The target is the molybdopterin synthase catalytic subunit from Alphaproteobacteria.

Target sequence: MGVRVQTDPFNAGAELKTFSSVQTNAGAVVTFTGIVRDLPDNPLAFMEIEHYPGMTEKALEKICDTAIERWKLADALVIHRYGKLTAGEDIMMVATASKHRKDAFEAAEFLMDYLKSRAPFWKKEHAKDGADWVAQRSEDEDALNRW

Starting antibody Fv, with heavy (HC) and light (LC) chains each numbered sequentially: VH: QVQLPESGPRLVKPSETLSLTCSVSGESVDGSFLAWTWIRQHPGKGLEWIGNILVVVLQEYSPSLKTRLTISIDTSKNQFYLRLNSATAADTAVYYCARENIGPPRDEGASNAMHVWGQGTTVTVSS VL: DIVMTQSPLSLPVTPGEPASISCRSSQSLLESNGYTFFDWYLQKPGQSPQLLIYLISNRASGVPDRFSGSGSGTYFTLKISRVEAEDVGVYYCMQGSYGRLTFGQGTKVEIK

Co-folded model of the target and the binder:
């Protein structure tokens, strides 16, 4: 199980290859990568992400441990950036490994739903007409109800 | 206005479980940028942090109480709870609940800062 | 755990005079992102504690500007520029690094 919160970019393809290559008891791997959107009518927009050092990592570790226990995962990986990110950059990724694909898919979706709603990250979007912190959406909270 | 009344038995027998409820009014207990906290104060002594539940999924406990301690939340009742097993006379204290605001440090105030406190409830552990 | 040590533990004051309380942590509270989760709280007689200062130096809403906080690393100070009668009570420092909170022992401020 790996949880990394970092300012440096990561290579999602290389991370996925490394994650998959060390699995000895898995038949399925699922991954998701989040990317800063590149909007045509808002060029040069950038995103600023803050986290709560120590607390954010612990929250992600607890969410990962829950997913591993509930779906009997062989492994899980979460990588999330903070700091200044520009359009097209990878924000984060998750990867899950399990014997069967259903568990890997469900666990990856669980990780995404809980990360968005329960990990202490704050996002400030810098658009051409100003900057605002991104508010927590009710859809993100509602997604947790199925778990 | 947000209010955090504490409730529960005022007298607990040794070896039994100390159980308290914090009822949250004026806001939802399951907010993403809030932590819900228990603090106690022994007679004539200072404040002692017991633990919290952060963003509904993460509990942190004082190391000295961790093995006896459970903090939990019930979103349908808008409450959070303290359970302290195997009570002893050393657990006699005033118990407070509090709300931490963990929003963006630059725009909303300090993380971990306890902006709202309950009125406190006295629990005595005695035969 | 991080130990927070306040000085003095008892502080008799005369209204109108300045007062100062210090707090020292057993290790640096400076986080890698440049923040220091350090607060001051006041517990007036018979009341629940209330937040005075957060993030070393920011006054909480409604706190008079006679209260100020400063410090860095392991050493922090609360100053009251002119003590008033309603400032009596017990002052606590608190650190919040890594989601575990610890309070200082308290400083009892009372009128001479």
């Amino acid at each position: 199980m790996g949880v990394r919160v970092q300012t440096d970019p990561f290579n999602a393809g290389a991370e996925l290859k490394t994650f998959s290559s060390v699995q000895t008891n898995a038949g399925a791997v699922v991954t998701f990568t989040g990317i800063v959107r590149d909007l045509p009518d808002n060029p040069l927009a950038f995103m600023e992400i803050e986290h709560y050092p120590g607390m954010t990592e612990k929250a992600l570790e607890k969410i990962c441990d829950t997913a591993i226990e509930r779906w009997k995962l062989a492994d899980a990986l979460v990588i999330h950036r903070y700091g200044k990110l520009t359009a097209g950059e990878d924000i984060m990724m998750v990867a899950t490994a399990s014997k069967h694909r259903k568990d890997a898919f469900e666990a990856a979706e669980f990780l995404m739903d809980y990360l968005k709603s329960r990990a202490p990250f704050w996002k400030k979007e810098h658009a051409k007409d100003g900057a605002d912190w991104v508010a927590q959406r009710s859809e993100d909270e509602d997604a947790l109800n199925r778990w | 206005q947000v209010q955090l009344p504490e409730s529960g038995p005022r007298l607990v027998k040794p070896s039994e479980t100390l159980s308290l409820t914090c009822s949250v009014s004026g806001e939802s207990v399951d907010g993403s940028f809030l932590a819900w906290t228990w603090i106690r104060q022994h007679p004539g002594k200072g404040l002692e942090w017991i633990g919290n539940i952060l963003v509904v999924v993460l509990q942190e406990y004082s190391p000295s109480l961790k093995t006896r301690l459970t903090i939990s939340i019930d979103t349908s009742k808008n409450q959070f709870y303290l359970r302290l097993n195997s009570a002893t006379a050393a657990d006699t204290a005033v118990y407070y609940c509090a709300r931490e605001n963990i929003g963006p440090p630059r725009d909303e105030g300090a993380s971990n800062a306890m902006h709202v406190w309950g009125q406190g409830t006295t629990v005595t552990v005695s035969s | 755990d991080i130990v927070m040590t306040q000085s003095p533990l008892s502080l008799p004051v005369t209204p109108g005079e300045p007062a100062s309380i210090s707090c020292r942590s057993s290790q640096s509270l400076l986080e890698s992102n440049g923040y220091t989760f350090f607060d001051w709280y006041l517990q007036k007689p018979g009341q629940s504690p209330q937040l005075l200062i957060y993030l070393i130096s920011n006054r909480a809403s409604g706190v008079p500007d006679r209260f100020s906080g400063s410090g860095s690393g392991t050493y922090f100070t609360l100053k009251i520029s002119r003590v008033e009668a309603e400032d009596v009570g017990v002052y606590y420092c608190m650190q919040g690094s890594y989601g575990r909170l610890t309070f200082g022992q308290g400083t009892k401020v009372e009128i001479k």

Every structure and effect described here comes from a computer prediction, with nothing measured in the lab.

The first candidate makes the change HC G103K in CDR-H3, where the glycine only grazes target Trp122. It comes out behind in the prediction, so the starting design remains the template, the design on which further changes are made. The lysine cannot be placed reliably, which leaves no contacts to explain the setback.

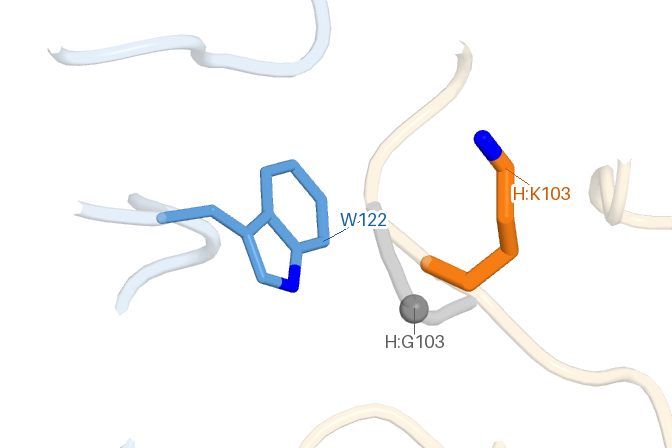
HC G103K beside target Trp122, with the old side chain in gray, the new one in orange and target residues in blue. Only one of the repeated predictions is pictured each time, with dashes for its possible hydrogen bonds; a bond that most other predictions lack is treated as absent in the text.

HC E60L replaces a CDR-H2 glutamate that forms a salt bridge with target Lys58. The predicted effect is neutral, and the template keeps its glutamate. Leucine rests against target Met55 instead, so a new hydrophobic contact may roughly repay the lost charge pair.

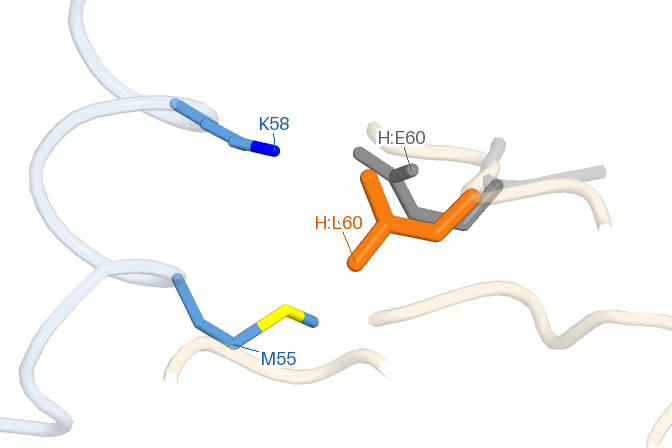
HC E60L with target Met55 and Lys58.

In the same loop, HC L58E changes a leucine that lies against the helical target residues Lys58 and Ala59. The predicted effect is negative, and the leucine stays. No dependable position emerges for the glutamate. Possibly this spot suits a nonpolar side chain despite the nearby lysine, whose long stem is itself hydrocarbon.

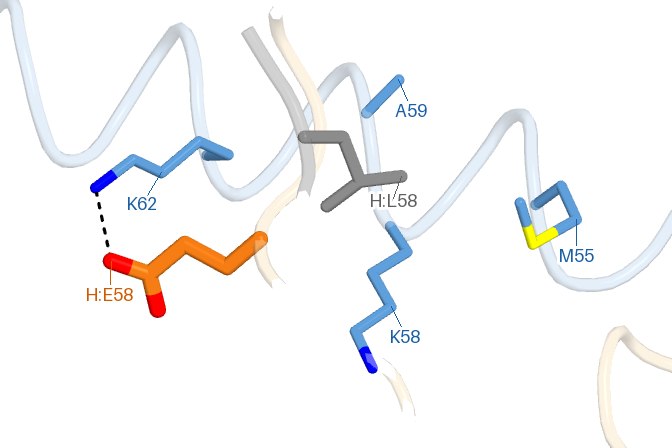
HC L58E among target Met55, Lys58, Ala59 and Lys62.

The next candidate pairs HC L54Y with HC V56D in CDR-H2, where the leucine touches target Met55 and the valine touches target Arg118. It comes out ahead in the prediction and becomes the template. HC Tyr54 still meets Met55, also packs against target Arg118 and Pro120, and hydrogen bonds to the arginine's backbone. HC Asp56 forms a salt bridge with the same arginine. Elsewhere, HC Val57 reaches target Ala59 and HC Ile102 reaches target Met55, while HC Asn112 loses its hydrogen bond to target Tyr52. Engaging both the charge and the backbone of the arginine probably helps, though neither change can be credited alone.

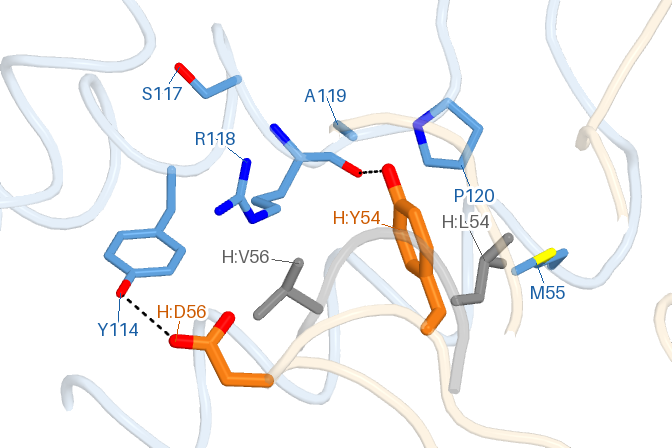
HC L54Y and HC V56D with target Met55, Tyr114, Arg118 and Pro120.

LC G96D alters a CDR-L3 glycine whose backbone hydrogen bonds to target Tyr52. This candidate comes out level in the prediction and is not kept. The aspartate also bonds to Tyr52, and HC Leu58 picks up target Lys62. Exchanging one hydrogen bond for another with the same partner seems to add little.

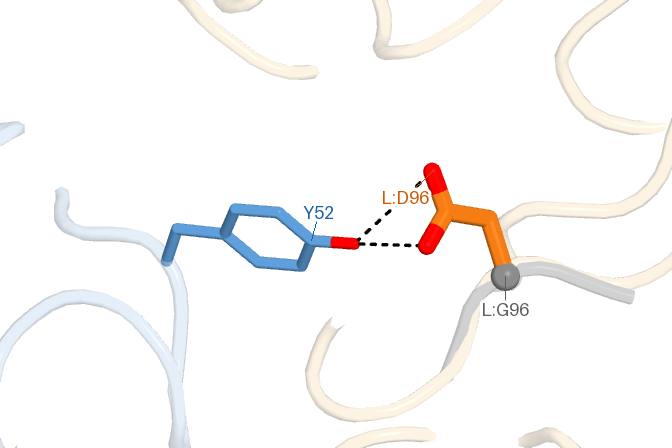
LC G96D next to target Tyr52.

In CDR-H1, HC F33Y adds a hydroxyl to a ring that sits against target Ala119 and Pro120. The predicted effect is neutral, leaving the template as it is. Tyrosine bonds to the backbone of target Phe121 and contacts target Trp122, but HC Ser32 loses its hydrogen bond to target Glu141. The gain and loss may cancel.

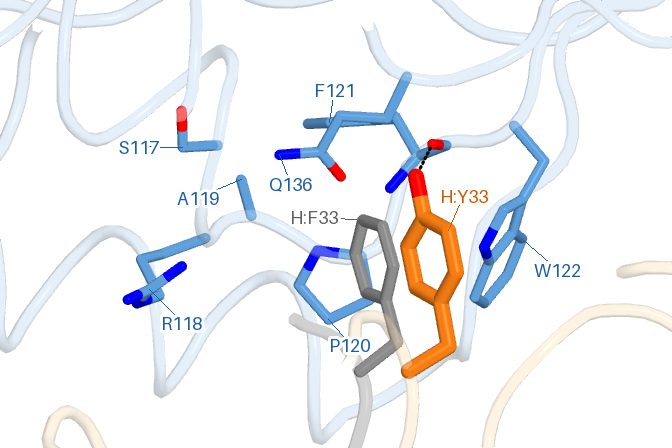
HC F33Y with target Ala119, Pro120, Phe121 and Trp122.

HC G103S puts a small polar side chain on the CDR-H3 glycine that skims target Trp122. The prediction is essentially unchanged, so the change is dropped. Serine makes equally faint contact, perhaps too little to matter, and the return of the hydrogen bond between HC Asn112 and target Tyr52 brings no evident benefit.

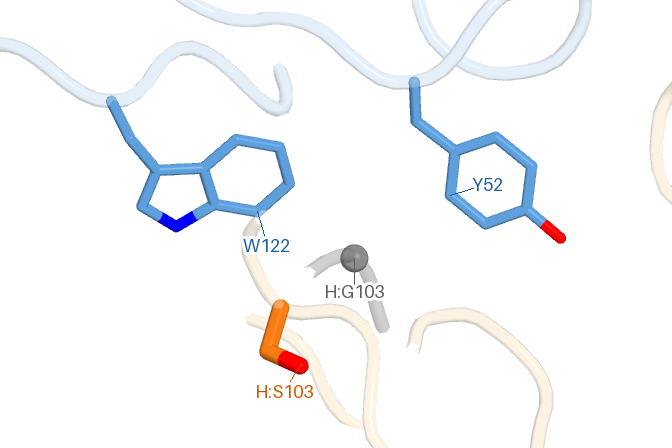
HC G103S near target Tyr52 and Trp122.

LC Y98G removes a CDR-L3 ring that leans on target Pro53. The predicted effect is positive, and the glycine joins the template. Its backbone now hydrogen bonds to target Lys58. Glycine can adopt conformations that other residues resist, so it may let the loop bring its main chain within reach of the lysine. A side chain that touches the target is not necessarily helping.

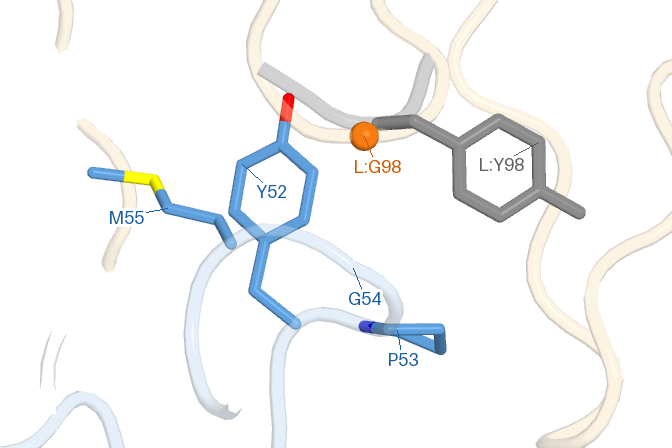
LC Y98G beside target Tyr52, Pro53, Gly54 and Met55.

LC N33S and LC F37T come together in CDR-L1. The asparagine hydrogen bonds to the backbone of target His51 and touches target Pro53, while the phenylalanine lies against target Tyr52 and Pro53. This candidate comes out far behind in the prediction and is discarded. Serine keeps the proline contact but lacks the hydrogen bond, and threonine makes no consistent contact. LC Glu31, LC Tyr35 and HC Val57 also lose their respective contacts with target Pro53, Glu50 and Ile63, although HC Pro105 gains one with Glu50. The shorter pair appears to loosen the hold of CDR-L1 as a whole, with each change's share unknown.

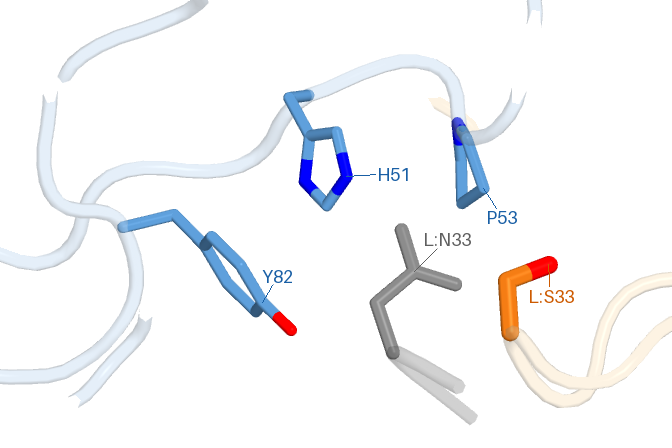
LC N33S with target His51, Pro53 and Tyr82.

Another candidate combines HC F33N and LC F37Y. In the template, the HC ring contacts target Pro120 and Trp122, and the LC ring contacts target Tyr52 and Pro53. Their joint predicted effect is neutral, and both phenylalanines stay. HC Asn33 touches Trp122 and hydrogen bonds to it, LC Tyr37 holds on to Tyr52, and LC Tyr35 slips off target Glu50. The new bond may offset the reduced packing.

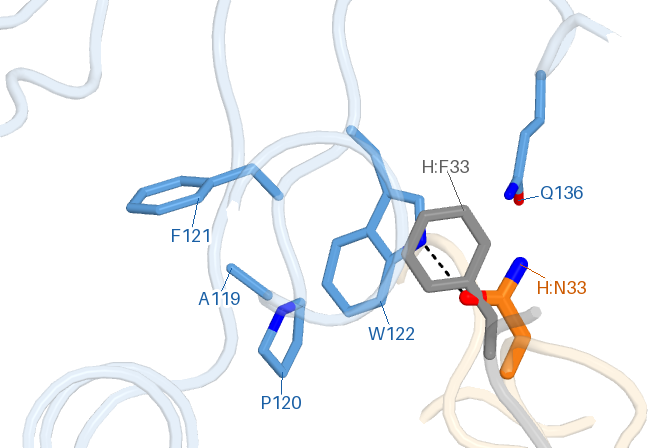
HC F33N with target Pro120, Phe121 and Trp122.

HC D30L replaces a CDR-H1 aspartate that sits close to target Glu141, another negative charge. The candidate comes out ahead in the prediction and is the new template. Leucine only brushes target Arg118 and Glu141, so the benefit more likely comes from relieving charge repulsion than from added packing.

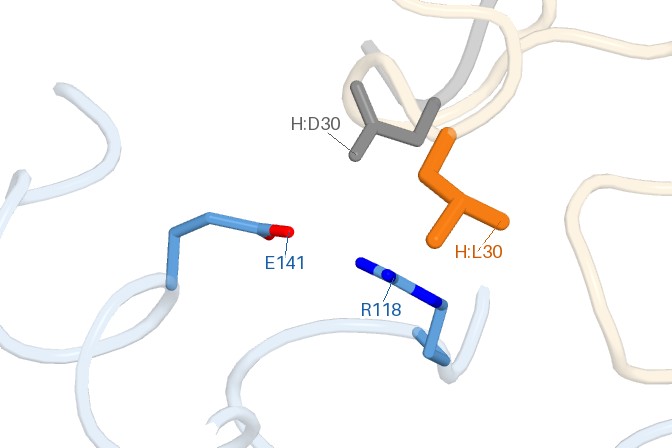
HC D30L near target Arg118 and Glu141.

HC V57M lengthens a CDR-H2 side chain nestled among target Ala59, Lys62, Ile63 and Arg118. Here the predicted effect is negative, and the valine is retained. Methionine keeps only the Ile63 contact, and HC Ile102 parts from target Trp122. The compact, branched valine probably fits between these helical residues better than a long, flexible chain.

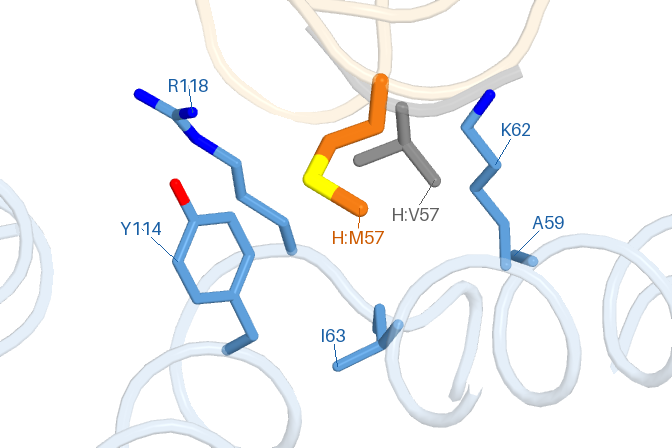
HC V57M among target Ala59, Lys62, Ile63, Tyr114 and Arg118.

In CDR-L1, LC E31Q and LC Y35W change residues that rest on target Pro53 and Glu50, respectively. The pair comes out even with the template in the prediction and is set aside. Glutamine preserves the proline contact, tryptophan makes only marginal contact with Glu50, and HC Ser32 gains a hydrogen bond to target Gln136. Neither the charge at LC 31 nor a larger ring at LC 35 seems decisive, though opposing effects could be hidden.

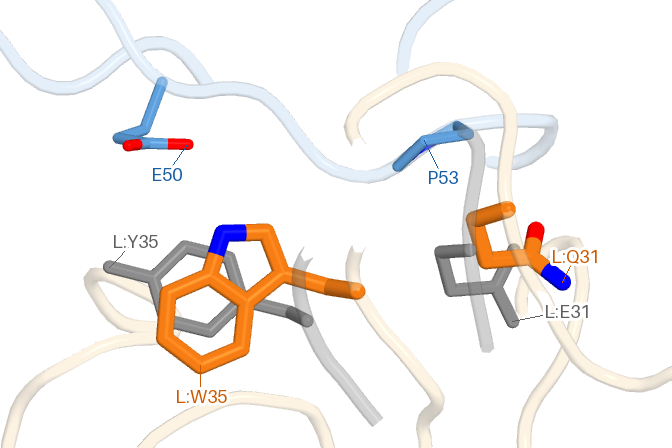
LC E31Q and LC Y35W with target Glu50 and Pro53.

HC G103K is now tried with LC G96A. The HC glycine lightly touches target Trp122, and the LC glycine's backbone bonds to target Tyr52. The predicted effect is positive, and both changes enter the template. HC Lys103 packs against Trp122, while LC Ala96 preserves the backbone bond. HC Ile102 gains contact with target Pro120, and HC Arg106 gains a salt bridge to target Glu50. In exchange, HC Pro104 leaves target Trp133 and HC Asn112 leaves Tyr52. CDR-H3 seems to settle into a more favorable arrangement. Because the same lysine alone sets the starting design back, the difference may lie in the alanine, the changes adopted since, or both.

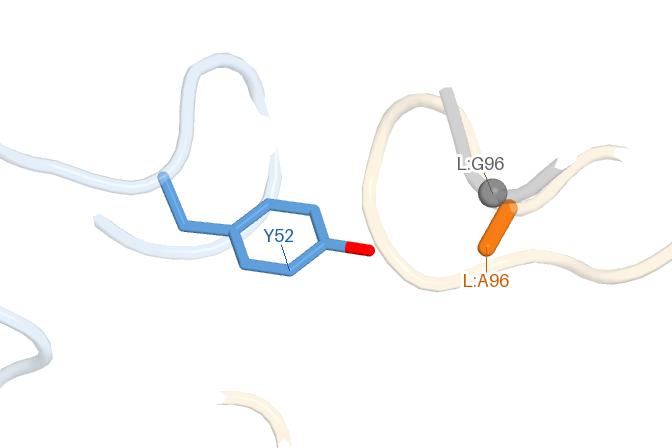
LC G96A next to target Tyr52.

LC N33L is paired with LC R100E. The CDR-L1 asparagine bonds to the backbone of target His51 and contacts target Pro53, whereas the CDR-L3 arginine scarcely reaches target Lys58. In the prediction this candidate comes out behind, and neither change is kept. Leucine shifts to target Glu50, the glutamate forms no salt bridge with Lys58, and HC Val57 adds a contact with target Tyr114. Losing the asparagine's hydrogen bond is a plausible cause, as it also disappears in the LC N33S candidate, but neither candidate isolates it.

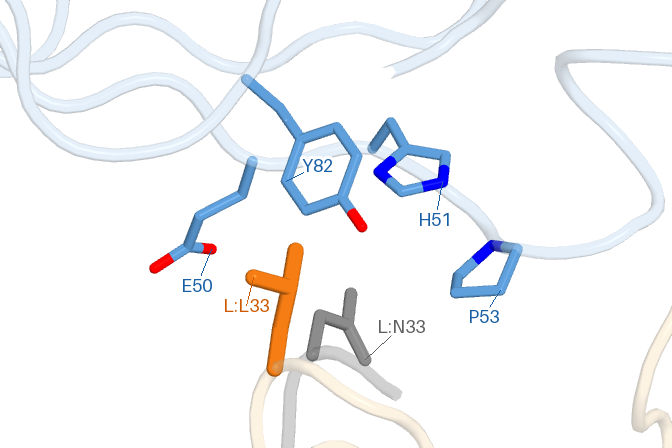
LC N33L with target Glu50, His51, Pro53 and Tyr82.

LC F37V shrinks the CDR-L1 side chain that lies against target Tyr52. The predicted effect is neutral, and the template keeps phenylalanine. Valine still reaches Tyr52, suggesting that a nonpolar contact is enough without a ring. HC Ile102, Lys103 and Arg106 lose packing with target Pro120, Trp122 and Trp133, respectively, and the contacts do not explain why this costs so little.

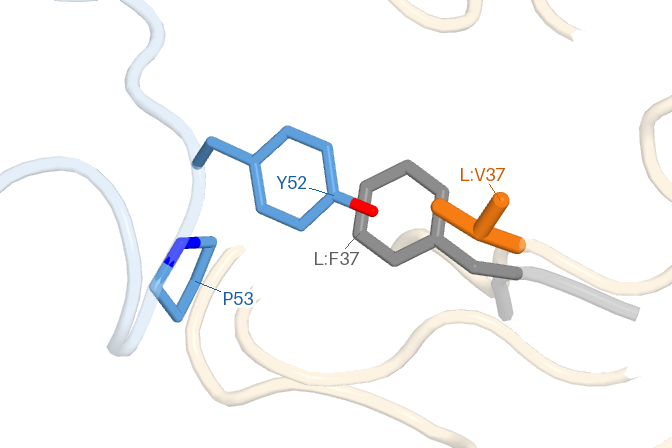
LC F37V beside target Tyr52 and Pro53.

The best design overall carries HC D30L, L54Y, V56D and G103K, together with LC G96A and Y98G. It comes out far ahead of the starting design in the prediction, and its interface is modelled with confidence.

Final design: VH: QVQLPESGPRLVKPSETLSLTCSVSGESVLGSFLAWTWIRQHPGKGLEWIGNIYVDVLQEYSPSLKTRLTISIDTSKNQFYLRLNSATAADTAVYYCARENIKPPRDEGASNAMHVWGQGTTVTVSS VL: DIVMTQSPLSLPVTPGEPASISCRSSQSLLESNGYTFFDWYLQKPGQSPQLLIYLISNRASGVPDRFSGSGSGTYFTLKISRVEAEDVGVYYCMQASGGRLTFGQGTKVEIK

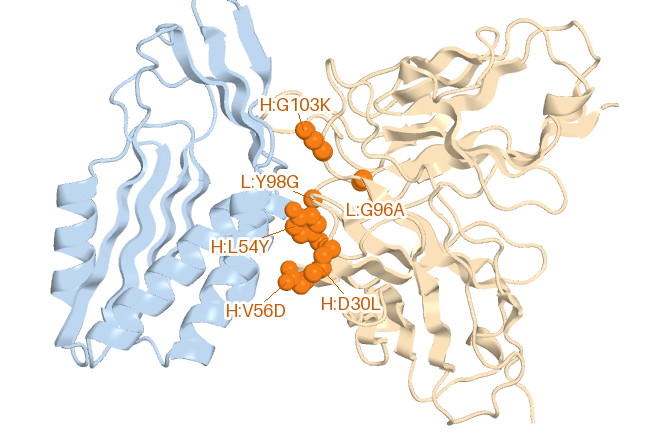
The final complex, with the target in pale blue, the binder in pale orange and side chains that differ from the start as orange spheres.

Against this target, the predictions favor a CDR-H2 that surrounds target Arg118 and the neighboring helical surface. That means tyrosine at HC 54 together with aspartate at HC 56, a compact valine at HC 57 and a nonpolar residue at HC 58. Around target Pro120 and Trp122, the favored design packs HC Phe33, Ile102, Lys103 and Pro104, with the lysine favored only in combination, while HC Arg106 pairs with target Glu50.

Along the target stretch from His51 to Pro53, the predictions favor a hydrogen-bonding asparagine at LC 33, a side chain at LC 37 that can pack against target Tyr52, and a small residue at LC 96 whose backbone bonds to that tyrosine. At LC 98 they prefer glycine to tyrosine. They argue against acidic residues at HC 30 and HC 58, methionine at HC 57, and small polar replacements at LC 33 and LC 37 together.